Shaping a Minibinder Against a RimJ/RimL Acetyltransferase

A tyrosine in a loop, flanked by a proline and a glycine, was the landmark of the site studied on the target, a RimJ/RimL family protein N-acetyltransferase from Paracoccus. Its designed partner was a 72-residue minibinder. All structures and binding outcomes described here came from computed models of the complex, and none was measured.

Target sequence: MTALTDAPILKTDRLILRPPHLSDFDAFAAFYASPRAETLGGPFDRKEAWTEFAAAAGQWLLRGYGFWEITDRNSGANIGRAGIYHPDFWPEPELGWMIYGNSHEGRGIAQEAAIAARDGAARHCGITAPMSSIEAGNARSIALAERMGAHPDGEWETPYGPMLRFRHAKVAA

Starting binder sequence: MNEILASPYFRRVLRNLRRMLENGMSENPDKERFLRISLFSLRRRFGPENFSPELVEAIKEILKEIYDEVKR

Besides that tyrosine, Tyr160, the target offered accessible backbone from Leu40 to Pro43 and the acidic side chains of Glu38, Glu48, Glu52 and Glu135. The binder's second helix made most of the starting contacts, setting Phe40 against target Tyr160 and arginines against the glutamates. Its first helix and loops supplied the rest. Each mutant was made from the running best and compared with it.

The first mutant had leucine in place of Met20, in the binder's first helix, and alanine in place of Ser41, in the second. It was predicted to bind better. Methionine had touched only target Glu38, whereas the branched leucine also lay against Pro35 and Pro43, whose rings suit a nonpolar neighbor. Alanine gave up serine's hydrogen bond to the backbone of target Gly41 but stayed in contact with it. Improved packing may have outweighed that loss, though neither substitution could be credited alone. Both were carried forward.

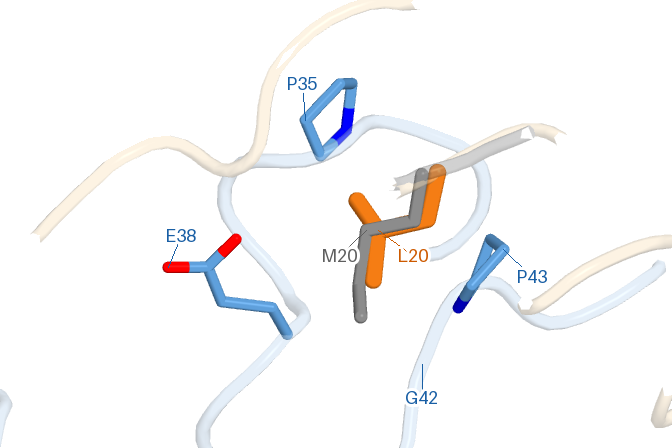
Leucine (orange) in place of binder Met20 (gray), with target Pro35, Glu38, Gly42 and Pro43 in blue. Each close-up shows one of several predicted models, with close polar atoms joined by dashes; the discussion ignores those that don't recur across predictions.

A mutant with arginine in place of Glu27 and isoleucine in place of Arg45 was predicted to bind far worse. Glu27, in the binder's connecting loop, had formed a salt bridge with target Arg140. Arg45, in the second helix, had paired with target Glu48, rested on Phe44 and hydrogen-bonded to the backbone of Gly41 and Pro43. The mutant could not be placed reliably, so charge repulsion at one position and lost polar bonds at the other were only plausible explanations. Neither substitution was kept.

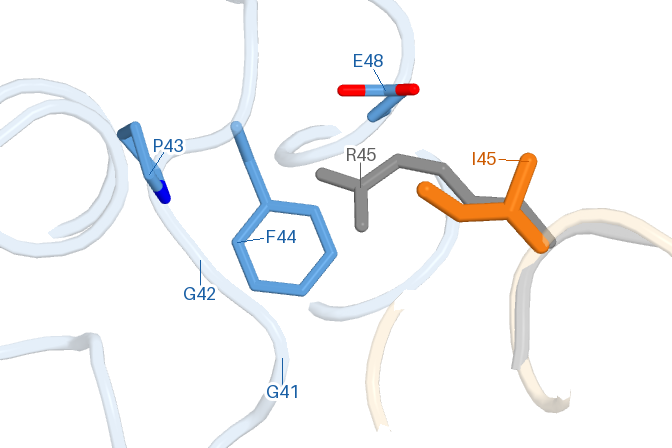
Isoleucine in place of binder Arg45, overlaid on the earlier design's pose near target Gly41, Pro43, Phe44 and Glu48.

Lysine in place of Arg44, in the binder's second helix, was expected to help. Lysine preserved the salt bridge to target Glu52 and the contact with Tyr160. In this model it lacked arginine's hydrogen bond to the backbone of target Leu40, but it also reached Phe44. Its slimmer tip may have fitted better among the aromatic rings while supplying the same charge. This mutant became the running best.

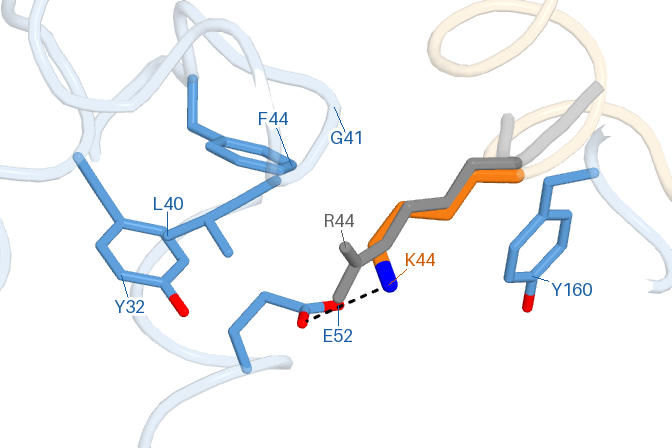
Lysine in place of binder Arg44, among target Leu40, Phe44, Glu52 and Tyr160.

Lysine in place of Tyr9, in the binder's first helix, left predicted binding about the same. Tyrosine had leaned on target Glu48 and hydrogen-bonded to it. Lysine found no lasting partner despite its complementary charge, and binder Arg12 lost its salt bridge to target Asp45. These contacts apparently mattered little on balance. Tyr9 stayed.

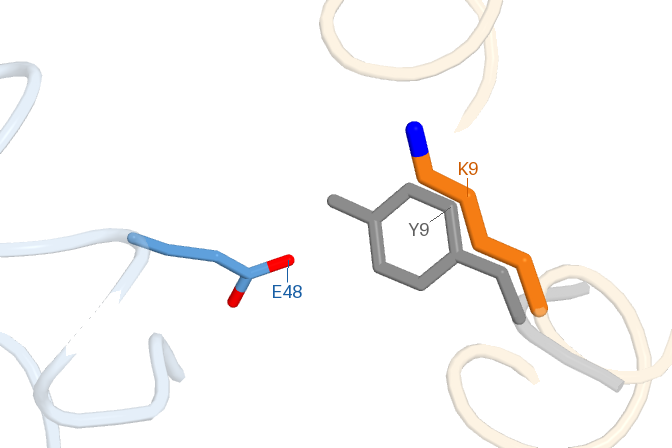
Lysine in place of binder Tyr9, shown with target Glu48.

With glutamine in place of Glu27 and aspartate in place of Arg33, the binder was predicted to bind far worse. Its Glu27 had hydrogen-bonded to the backbone of target Ala139 and Arg140, while Arg33, in the second helix, had formed salt bridges with target Glu38 and Glu135. No dependable complex emerged. An aspartate facing those glutamates would probably be repelled, although neutralizing the loop residue could also have contributed. The pair was discarded.

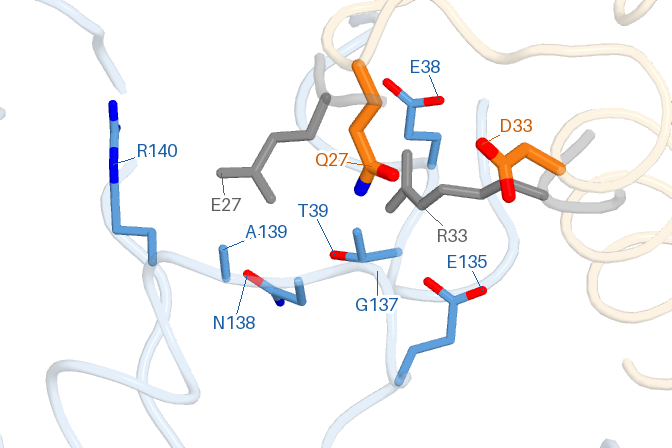
Glutamine in place of binder Glu27 and aspartate in place of Arg33, with target Glu38, Glu135, Ala139 and Arg140.

Serine in place of Ala41 and methionine in place of Arg43, both in the binder's second helix, were together expected to hurt greatly. Serine recovered its hydrogen bond to the backbone of target Gly41. Methionine still lay against target Tyr160 but lost arginine's bond to that residue's backbone. Among other shifts, binder Leu20 parted from target Pro43. Restoring a hydrogen bond thus did not ensure a better design, and the running best stood.

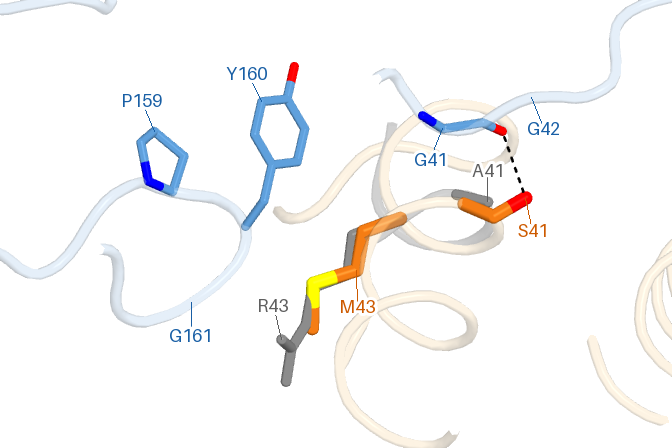
Methionine in place of binder Arg43 and serine in place of Ala41, near target Gly41, Gly42, Pro159 and Tyr160.

The next mutant, with leucine in place of Ile37 and arginine in place of Lys44 in the same helix, was predicted to bind worse. Leucine sat more fully against target Glu38 and Glu135, which isoleucine had only grazed. Arginine regained its bond to the backbone of target Leu40 and lost contact with Phe44. The outcome agreed with the earlier preference for lysine, without excluding a cost from leucine. Neither was adopted.

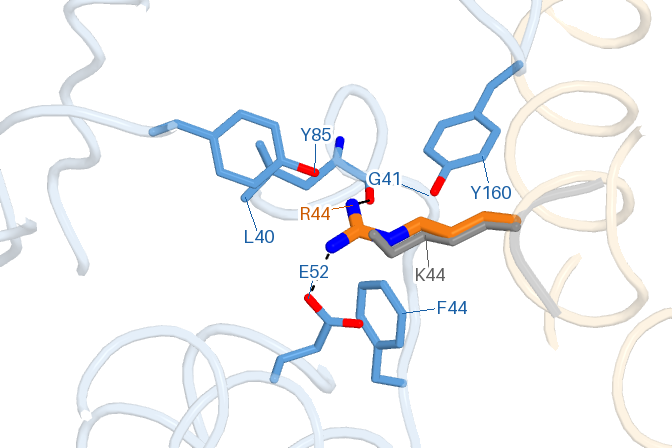
Arginine in place of binder Lys44, with target Leu40, Phe44, Glu52 and Tyr160.

Tyrosine in place of both Phe40 and Arg45 of the binder was expected to hurt severely. Phe40 had nestled among target Leu40, Gly41, Tyr160 and Met163, a largely nonpolar setting in which an added hydroxyl might lack room or a partner. Replacing Arg45 also removed the charge facing target Glu48. The mutant's placement was too uncertain to check either explanation, and it was set aside.

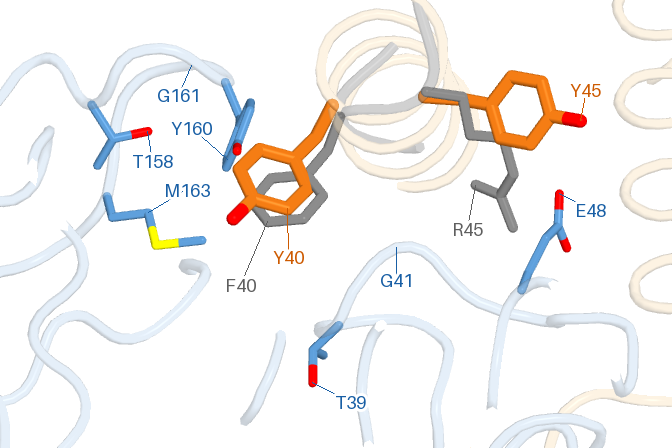
Tyrosines in place of binder Arg45 and Phe40, overlaid on the earlier design's pose near target Gly41, Glu48, Tyr160 and Met163.

A mutant with tyrosine in place of Ile37 and glycine in place of Ala41 was predicted to bind far worse. Where isoleucine had brushed target Glu38 and Glu135, the larger tyrosine pressed on Thr39 and Glu135. Glycine, lacking alanine's methyl group, hardly reached target Gly41, and the contacts of the binder's connecting loop shifted. The ring may have disturbed the fit, or glycine may have loosened the second helix. Both substitutions were dropped.

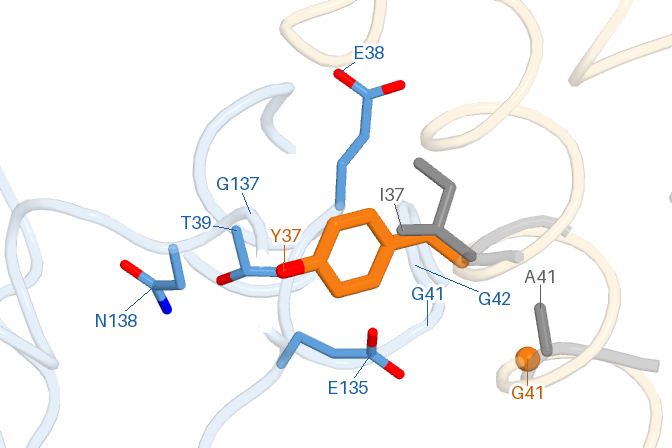
Tyrosine in place of binder Ile37 and glycine in place of Ala41, with target Glu38, Thr39, Gly41 and Glu135.

Histidine in place of binder Phe40, made alone, was expected to hurt greatly. The model gave no trustworthy arrangement of the two proteins. The smaller, more polar ring was presumably a poor match for target Leu40, Tyr160 and Met163, against which phenylalanine had packed. Here the predicted loss could be assigned to a single position, and Phe40 was retained.

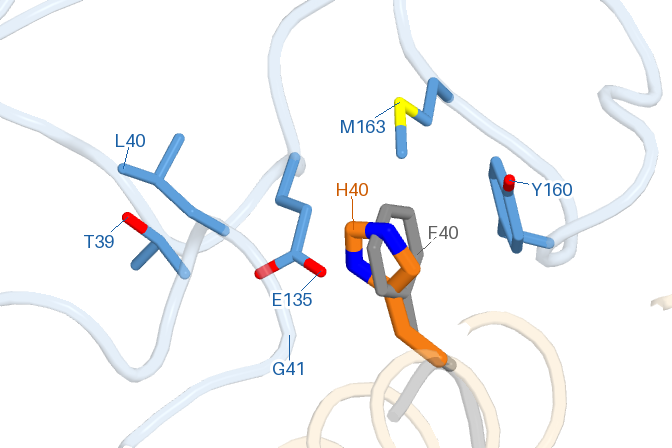
Histidine in place of binder Phe40, among target Leu40, Gly41, Tyr160 and Met163.

With glutamine in place of Ala41 and tyrosine in place of Pro48, the binder was predicted to bind far worse. Ala41 had sat against target Gly41, and Pro48, in the loop after the second helix, against target Pro159 and Tyr160. Both replacements added bulk where compact residues had fitted, which suggested crowding, but there was no reliable complex to confirm it. The running best was unchanged.

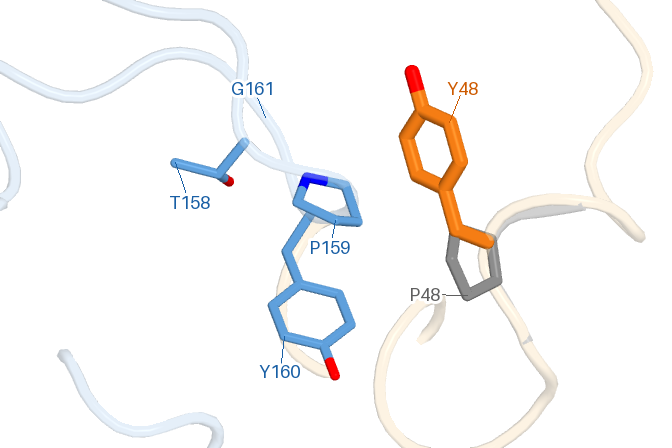
Tyrosine in place of binder Pro48, overlaid on the earlier design's pose beside target Thr158 through Gly161.

Glutamine in place of Lys44, combined with aspartate in place of Pro48, was expected to hurt badly. The first substitution removed the binder's positive charge opposite target Glu52. The second exchanged a rigid ring, which had rested on target Pro159 and Tyr160, for an acid that prefers water. Either might explain why the mutant found no convincing position on the target. It was not carried forward.

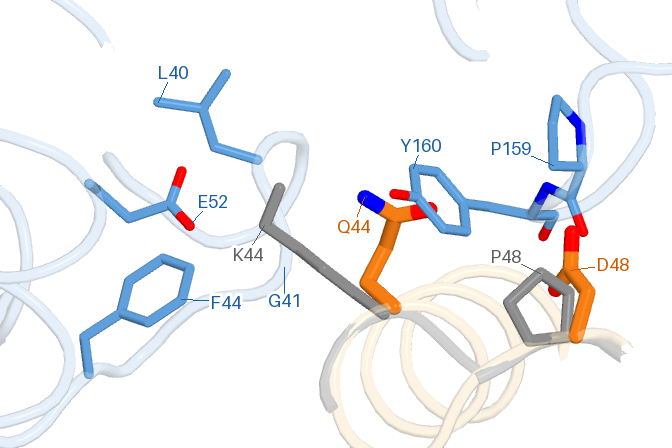
Glutamine in place of binder Lys44 and aspartate in place of Pro48, overlaid on the earlier design's pose near target Phe44, Glu52, Pro159 and Tyr160.

A mutant with arginine in place of Leu17, in the first helix, and glutamate in place of Met25, in the following loop, was predicted to bind better. Leucine had only skimmed target Gly42 and Pro43, and methionine had scarcely met target Glu38. Arginine now formed a salt bridge with that glutamate, while the binder's new Glu25 lay against target Pro35. Binder Asn16 also came to touch target Pro43, though some loop contacts were lost. Exchanging underused nonpolar residues for engaged charged ones probably helped, but their shares could not be separated. Both entered the running best.

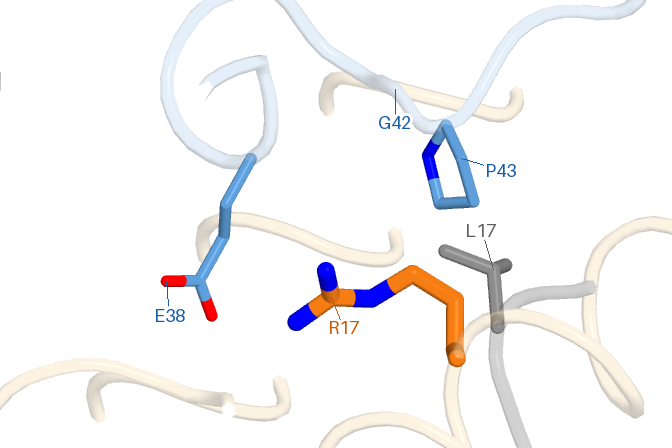
Arginine in place of binder Leu17, with target Glu38, Gly42 and Pro43.

Leucine in place of Ile37 and methionine in place of Arg43 together made little difference to predicted binding. In the running best, binder Ile37 already packed against target Glu38 and Glu135, and leucine did likewise. Methionine touched target Tyr160 without arginine's backbone hydrogen bond. This tolerance pointed toward the binder's Ser41 and Arg44 as the likelier liabilities in the earlier pairs, although the surrounding sequence had since changed. Neither substitution was taken up.

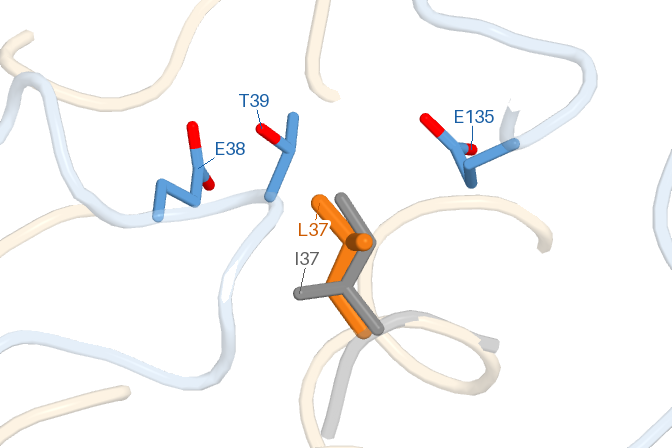
Leucine in place of binder Ile37, near target Glu38, Thr39 and Glu135.

With leucine in place of Phe40 and phenylalanine in place of Arg43, the binder was predicted to bind far worse. The new leucine still met target Leu40, Gly41 and Tyr160 but fell short of Met163. The new phenylalanine lay on target Tyr160 without bonding to its backbone, and binder Arg33 and Ile37 lost their packing against target Glu135. An underfilled nonpolar patch would fit the sensitivity already seen at binder position 40, but the added ring could have shared the blame. The mutant was rejected.

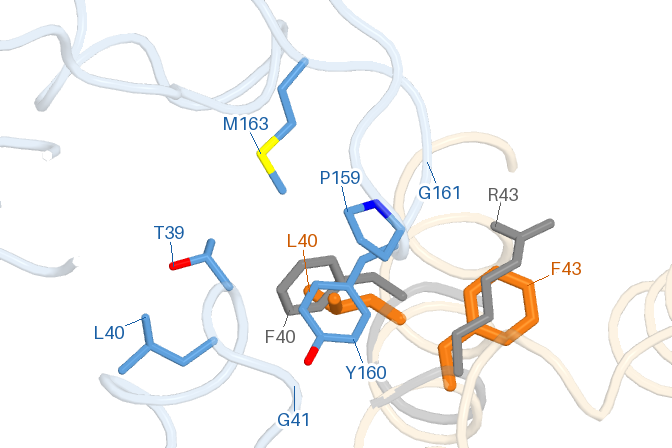
Leucine in place of binder Phe40 and phenylalanine in place of Arg43, with target Leu40, Gly41, Tyr160 and Met163.

A mutant with lysine in place of Tyr9 and methionine in place of Arg43 was predicted to bind about as well as the running best. Lysine again lost tyrosine's hold on target Glu48, and methionine again kept only the packing against target Tyr160. Binder Phe40 also lost touch with target Met163, so that contact alone was unlikely to explain the preceding result. The running best remained in place.

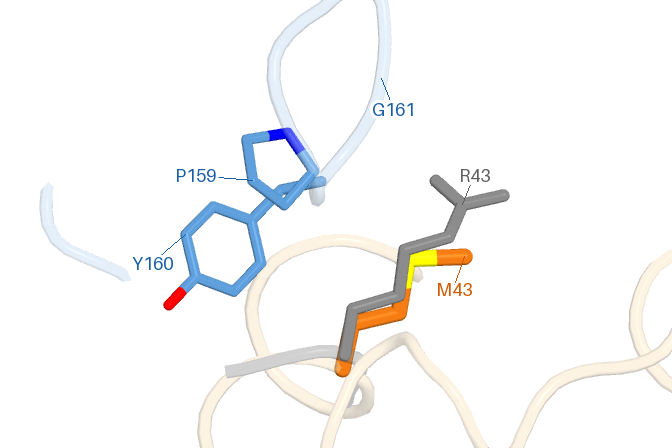
Methionine in place of binder Arg43, beside target Pro159, Tyr160 and Gly161.

Leucine in place of Asn16, in the binder's first helix, together with tyrosine in place of Arg43, was expected to hurt. Leucine made only faint contact with target Pro43, where asparagine had packed. Tyrosine touched target Tyr160 but lacked the backbone hydrogen bond. Since methionine had been tolerated without that bond, the ring's bulk or the weakened first-helix contact seemed a likelier cause. Neither substitution was kept.

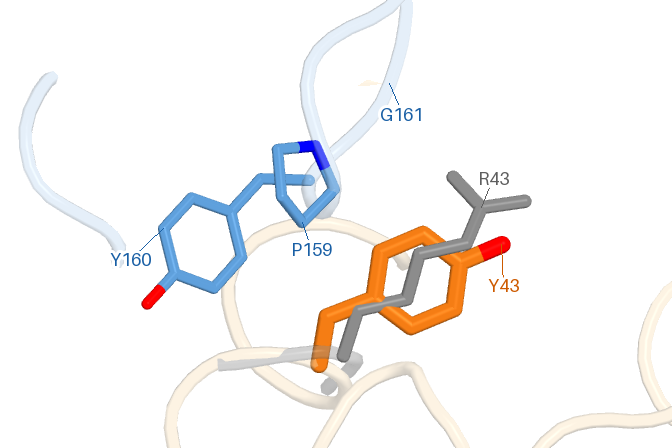
Tyrosine in place of binder Arg43, beside target Pro159, Tyr160 and Gly161.

The best design overall carried arginine in place of Leu17, leucine in place of Met20, glutamate in place of Met25, alanine in place of Ser41 and lysine in place of Arg44. It was predicted to bind far better than the starting binder, and its interface was modelled with confidence.

Final binder sequence: MNEILASPYFRRVLRNRRRLLENGESENPDKERFLRISLFALRKRFGPENFSPELVEAIKEILKEIYDEVKR

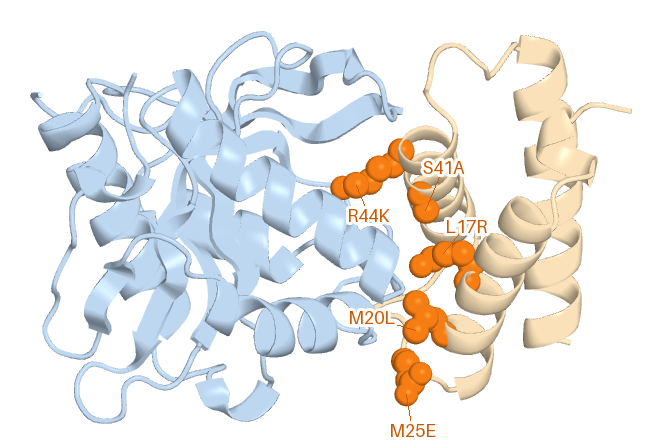
The whole final complex, with the target in pale blue, the binder in pale orange and the side chains that differ from the start as orange spheres.

Against this target, the predictions favored a helix with a nonpolar center and positive charges around it. The clearest preferences in the binder were phenylalanine at position 40, against target Leu40, Tyr160 and Met163, and lysine over arginine at position 44, facing target Phe44 and Glu52. Paired substitutions gave less direct support for the binder's small Ala41 against target Gly41, its Pro48 against target Pro159 and Tyr160, and its Glu27, Arg33 and Arg45 opposite target Arg140, Glu135 and Glu48, respectively. They also favored binder Arg17, Leu20 and Glu25 around target Pro35 and Glu38.

The models tolerated lysine at binder position 9, leucine at 37 and methionine at 43, with no net gain. They disfavored histidine at binder position 40, as well as combinations that removed or reversed the charges at 27, 33, 44 or 45, replaced Phe40, Ala41 or Pro48, or put aromatic rings at 37 or 43.